# Side-chain swaps in a nanobody directed at a helix-turn-helix domain

An arginine projecting from one of the target's helices stood at the centre of the site, surrounded by side chains from the binder's CDR1, CDR2 and framework. The target was a helix-turn-helix domain protein from Planctomycetia, and the binder a 120-residue nanobody.

Target sequence: MQNQARSNVLLVNAREAATMLAVSPRKLWAMTFEETPSLPYVRCGRLVRYSPNDLRRWIDVQRKGGDNDE

Starting nanobody sequence: QVQLQESGGGLVQAGGSLRLSCAASGSISGLILMGWYRQAPGKQRELLASIFAAGLFVYADSVKDRFTISRDNAKNTVYLQINSLKPEDTAVYYCNSVHRISDSGIKTYWGQGTQVTVSS

All complexes were modelled, and all binding outcomes were predictions rather than measurements. Residues are numbered sequentially along each chain, not by an antibody scheme. Each design was compared with the parent sequence, meaning the best design up to that point.

## The CDR3 loop and the CDR2 face

The predicted outcome for G105L, with the starting sequence as the point of comparison, was a wash. The CDR3 glycine had only grazed target G65 and G66, and leucine found no steady partner for its hydrophobic side chain. Elsewhere, binder L56 lost contact with target V9. The swap was not retained.

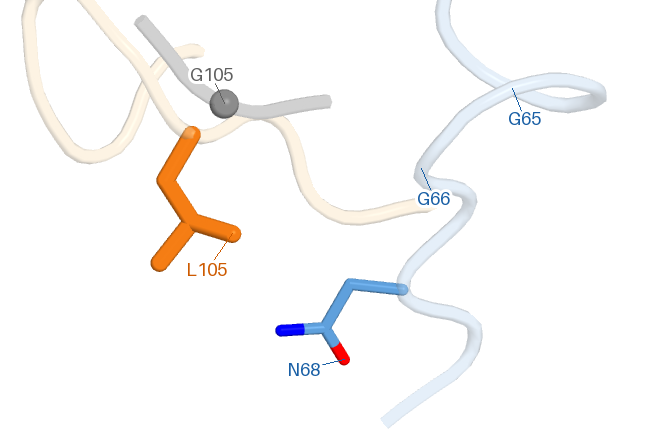
G105L beside target G65, G66 and N68, with the old side chain in gray, the new one in orange and target residues in blue. Here and below, any dashes link polar atoms that lie close in one sampled model; some don't hold up in repeat predictions, and the text doesn't count them.

Modelled binding after F52Y deteriorated. The CDR2 phenylalanine had rested against target M20, R56 and I59. Tyrosine kept M20 and hydrogen-bonded to the R56 backbone but gave up the other packing, while binder T108 reached target R63. The hydroxyl may have drawn the ring away from a largely nonpolar seat.

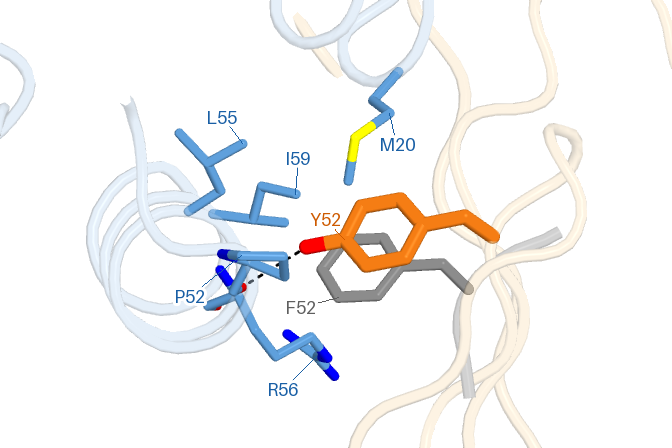
F52Y among target M20, P52, L55, R56 and I59.

Under S104D/G105R, interaction with the target was predicted to be favoured. Both original residues had made only glancing contacts. In a shifted pose, binder D104 formed a salt bridge with target K27, despite lying near the like-charged target E35, whereas binder R105 merely brushed target D67. The salt bridge offered a plausible explanation, although neither swap was tested alone. This design became the parent sequence.

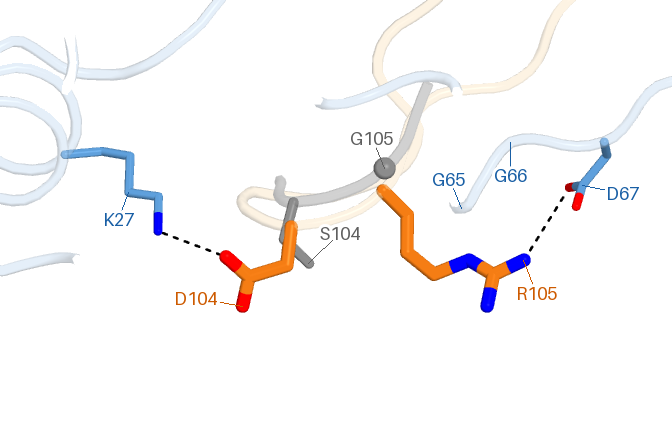
S104D/G105R with target K27, G65, G66 and D67.

Computed binding under A54L/L56T was preserved. Leucine at binder position 54 lay against target T19, where alanine had met M20. Threonine at 56 kept target M20 and exchanged V9 for P52, and binder V58 gained target N53. The packing appeared to have been redistributed without net benefit, and the parent sequence stood.

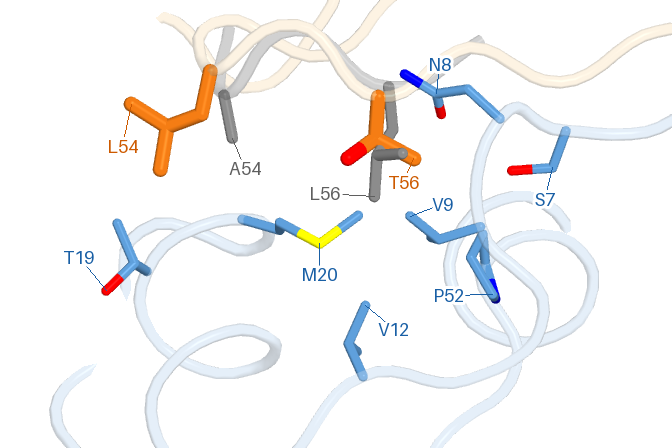
A54L/L56T near target V9, T19, M20 and P52.

With V58L/I106V introduced, the predicted affinity held steady. Binder L58 extended valine's contact with target P52 to S7 and R56, and the shorter V106 still reached target Q62 and R63. Binder F52 gained target I59 as binder L47 lost target R56. These modest aliphatic changes seemed tolerable, but were not carried forward.

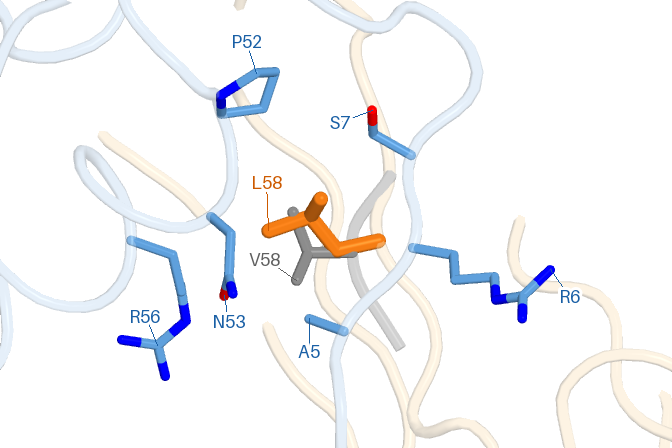
V58L beside target S7, P52, N53 and R56.

Owing to V58N/D104Q, the complex was predicted to weaken greatly. No reliable pose emerged, so the new contacts were unknown. The swaps put a polar amide where valine had met target P52 and removed the charge that had paired with target K27. Either change could have been responsible.

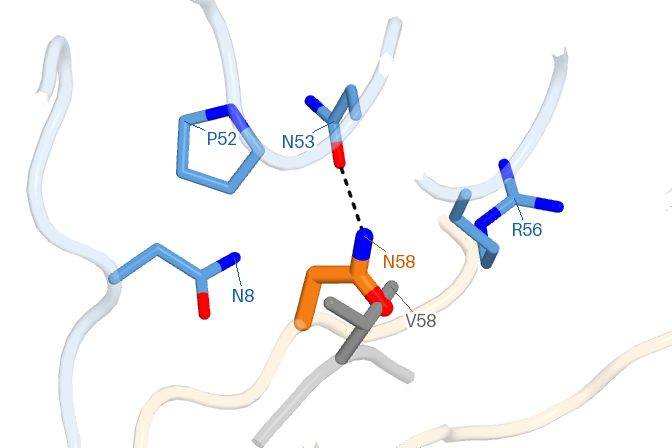
V58N with target N8, P52, N53 and R56.

The computed outcome for V58Y/K107T, relative to the parent sequence, was a large loss, and the binder could not be placed with confidence. Tyrosine may have been too bulky for valine's place against target P52. Binder K107 had scarcely touched target D67, but its replacement could not be excluded as a cause.

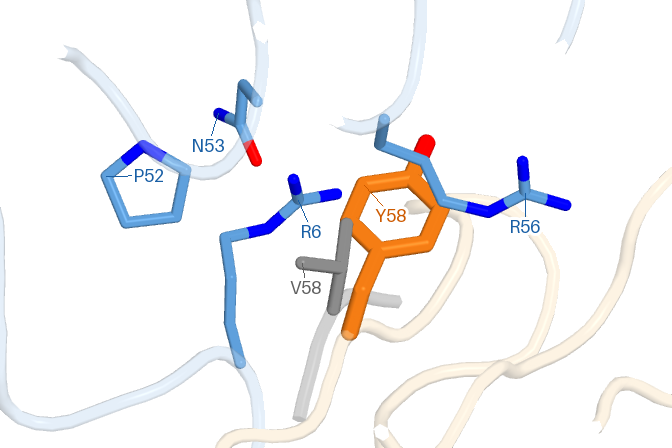
V58Y with target R6, P52, N53 and R56.

Predicted binding after F52I/V58A deteriorated sharply, again without a dependable pose. In the parent sequence, binder F52 had lain against target M20, L55 and R56, and binder V58 against target P52. Shrinking both side chains probably left too little nonpolar surface to cover this patch.

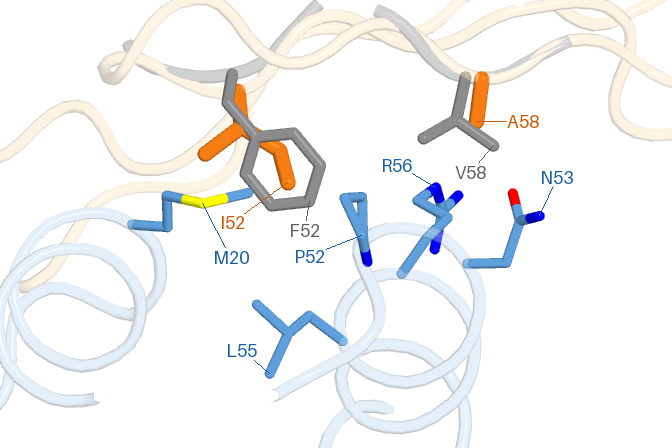
F52I/V58A laid onto the parent's pose, with target M20, P52, L55 and R56.

Under F52L/Y59Q, the modelled interaction was strongly disfavoured, and its geometry was uncertain. Leucine remained hydrophobic but lacked the flat ring that had covered target M20, L55 and R56. Since binder Y59 had only skimmed target R6, the loss of phenylalanine was the likelier cause, though it was not isolated.

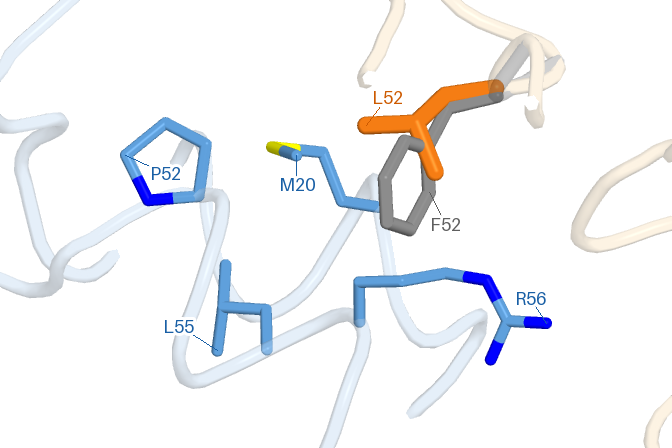
F52L laid onto the parent's pose, with target M20, P52, L55 and R56.

## Contacts near the target's C-terminal segment

Binding under G30M/I106L was predicted to be preserved. Methionine in CDR1 made no more of target A22 than glycine had. Binder L106 kept target Q62 and traded R63 for I59, suggesting that this position accepted several aliphatic shapes. The parent sequence was unchanged.

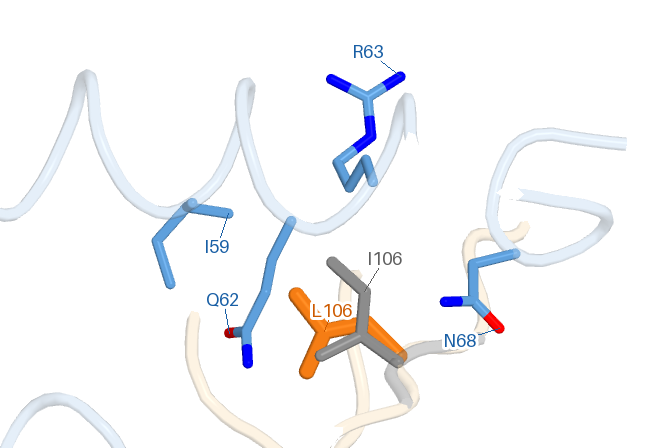
I106L beside target I59, Q62, R63 and N68.

With R105P/I106V introduced, the computed affinity fell steeply. Binder position 105 exchanged a marginal contact with target D67 for one with Q62, and V106 kept target R63 but lost Q62. Binder I32 also parted from target I59, and binder D103 from target K27. Because I106V had been tolerated alongside V58L, proline was the stronger suspect, perhaps because its restricted backbone distorted CDR3.

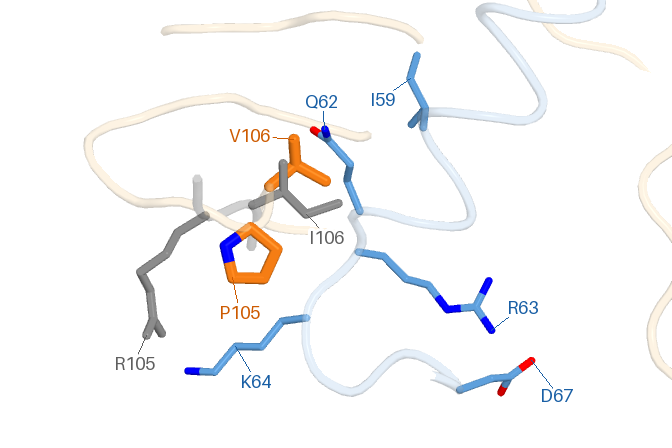
R105P/I106V with target I59, Q62, R63, K64 and D67.

## The CDR2 turn and its adjoining strand

Owing to L56P, the modelled complex strengthened. Proline lay against target V9 and M20, just as leucine had, and binder V58 gained target N53. So small a change in contacts did not fully explain the result, but proline may have steadied CDR2 in a suitable conformation. The swap entered the parent sequence.

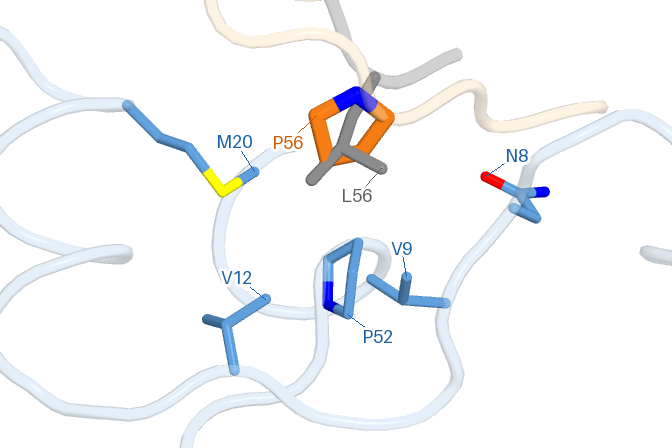
L56P among target N8, V9, V12, M20 and P52.

The predicted outcome for V58W, against this new parent sequence, was a loss. Valine had sat on target P52 and N53, whereas tryptophan only grazed N53 and R56. Target R56 also lost its packing with binder L33 and its hydrogen bonds to binder Y37 and S50. The large indole apparently disturbed the arrangement around the central arginine.

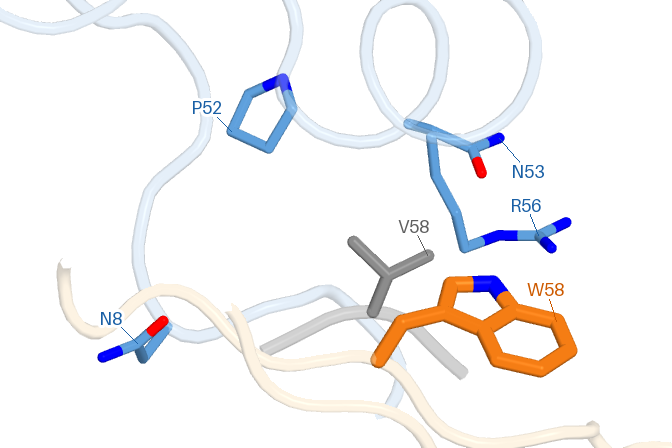
V58W beside target N8, P52, N53 and R56.

## The flanks of CDR3 and CDR2

Computed binding after R100Y/K107T deteriorated severely, leaving no trustworthy pose. Binder R100 had hydrogen-bonded to the target's L21 backbone and to Q62 while lying along A22 and V23, and binder K107 had formed a salt bridge with target E70. Tyrosine probably could not reproduce arginine's flexible reach, and threonine carried no charge, but their effects could not be separated.

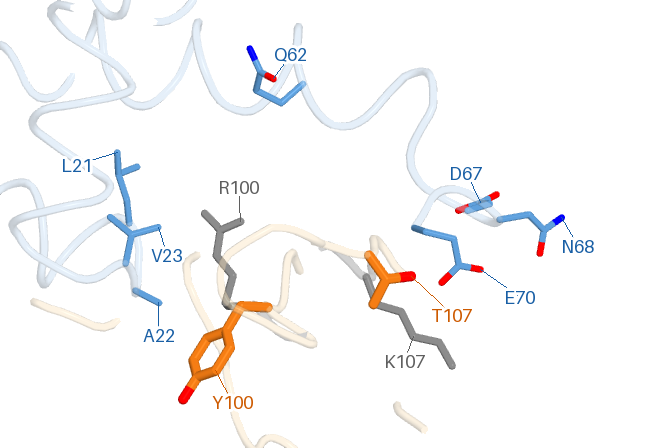
R100Y/K107T with target L21, A22, V23, Q62 and E70.

Under S29A/K107R, the predicted interaction was favoured. Binder position 29 had no steady contact before or after. R107 gave up lysine's salt bridge with target E70 and only skirted target G65, G66, N68 and D69. Nearby, binder R105 hydrogen-bonded to the target's K64 backbone and replaced binder I106 against target R63, despite the like charge. This rearrangement may have helped, but the contacts singled out neither swap. Both joined the parent sequence.

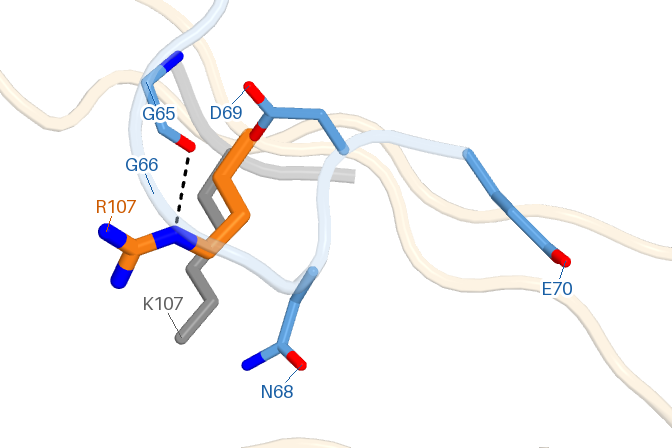
K107R near target G65, G66, N68, D69 and E70.

Modelled binding under Y59E/R100S was impaired. Glutamate lost tyrosine's packing against target R6 and formed no salt bridge in its place. Serine hydrogen-bonded to the target's A22 backbone but lacked arginine's bond to L21 and its packing along A22 and V23. The pose shifted, and binder R105 left target R63. New contacts from binder I32, L33 and D103 apparently did not compensate.

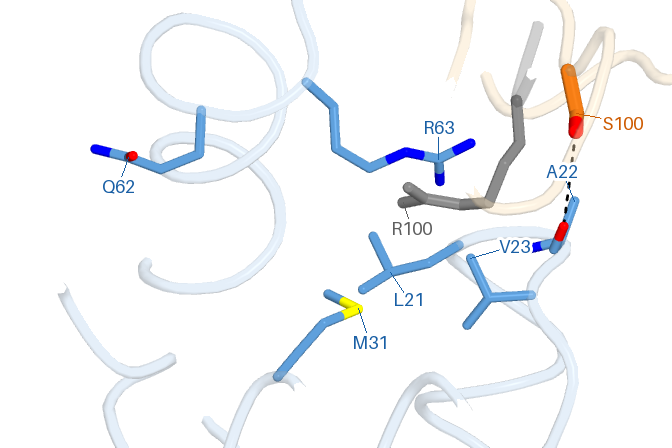
R100S beside target L21, A22, V23 and Q62.

With S50D/F57N introduced, the predicted affinity fell. Binder D50 turned serine's hydrogen bond with target R56 into a salt bridge. Binder N57, however, kept only a backbone hydrogen bond to target S7, losing the one to N8 and the ring's packing against both. Binder L47, F52 and A54 also lost contacts, although CDR3 gained some. Either the ring's removal outweighed the charge pair, or aspartate itself fitted poorly.

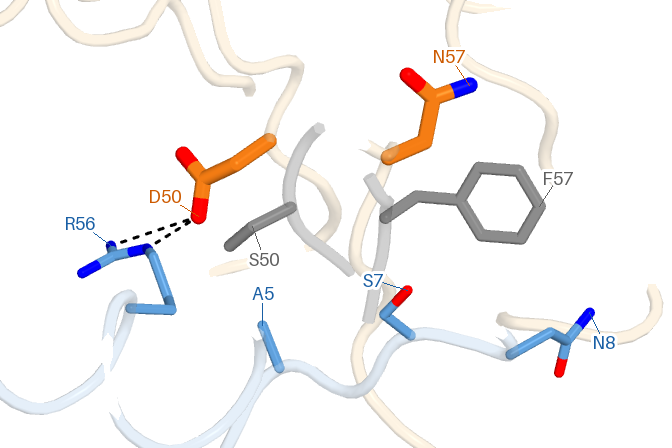
S50D/F57N with target A5, S7, N8 and R56.

Owing to F57V/R100S, the computed complex weakened markedly. Valine scarcely reached target N8, forfeiting phenylalanine's packing and backbone bonds at target S7 and N8. Serine again bonded only to the target's A22 backbone, and the pose shifted. Shortening side chains in CDR2 and CDR3 together probably loosened both sides of the interface.

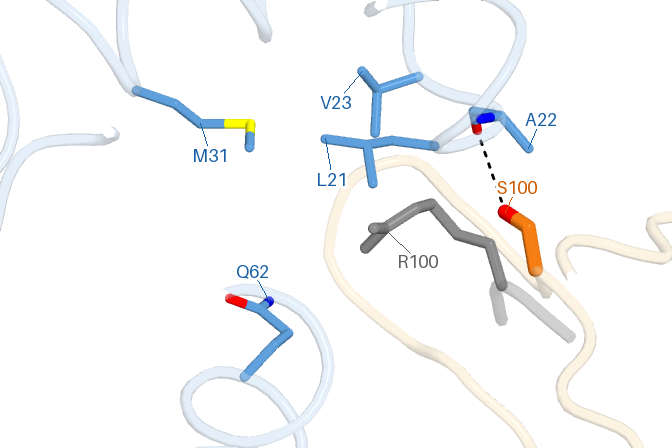
R100S with target L21, A22, V23, M31 and Q62.

The predicted outcome for P56Y, compared with the parent sequence, was a loss. Tyrosine kept target M20 and reached R6 and V12 instead of V9. As the pose moved, binder F57 lost its packing against target N8, and binder R105 against target R63. Since leucine and threonine had appeared comparable here and proline better, backbone shape may have mattered more than added surface.

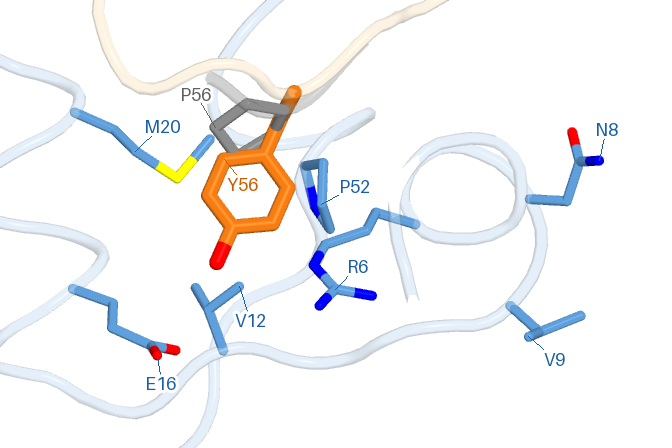
P56Y among target R6, N8, V9, V12 and M20.

## The interface as a whole

The best design carried S29A/L56P/S104D/G105R/K107R. It was predicted to bind far better than the starting nanobody, and its interface was modelled with confidence.

Final sequence: QVQLQESGGGLVQAGGSLRLSCAASGSIAGLILMGWYRQAPGKQRELLASIFAAGPFVYADSVKDRFTISRDNAKNTVYLQINSLKPEDTAVYYCNSVHRISDDRIRTYWGQGTQVTVSS

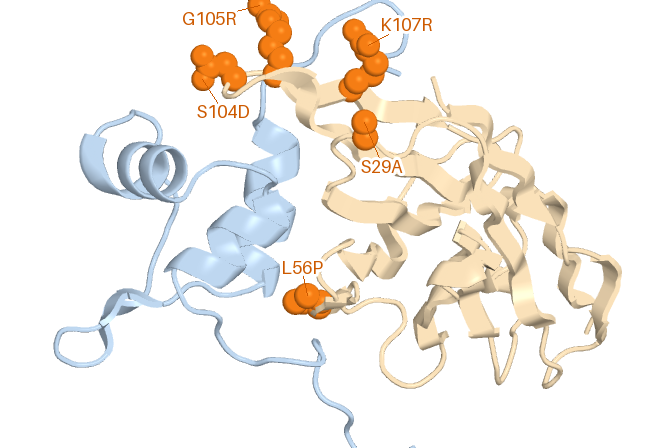
The final complex, with the target in pale blue, the binder in pale orange and the side chains that differ from the start as orange spheres.

The predictions favoured a binder that enclosed target R56 with nonpolar packing from L33, L47, F52 and V58 and hydrogen bonds from Y37 and S50. In CDR2, they preferred phenylalanine at 52 against target M20 and L55, proline at 56 against target V9 and M20, and a medium aliphatic residue at 58 against target P52. On the evidence of paired swaps, they also favoured phenylalanine at 57 along target S7 and N8.

In CDR3, where the evidence likewise came mostly from pairs, the preferred combination was arginine at 100 along target L21 to V23, aspartate at 104 facing target K27, and arginines at 105 and 107 flanking an aliphatic residue at 106 beside the target's C-terminal segment. The predictions argued against tyrosine at binder positions 52 or 56, large aromatics at 58 and, less certainly, proline at 105, threonine at 107 and shorter side chains at 57 or 100. They did not reward a new hydrogen bond or salt bridge when it came with a loss of packing around the central arginine.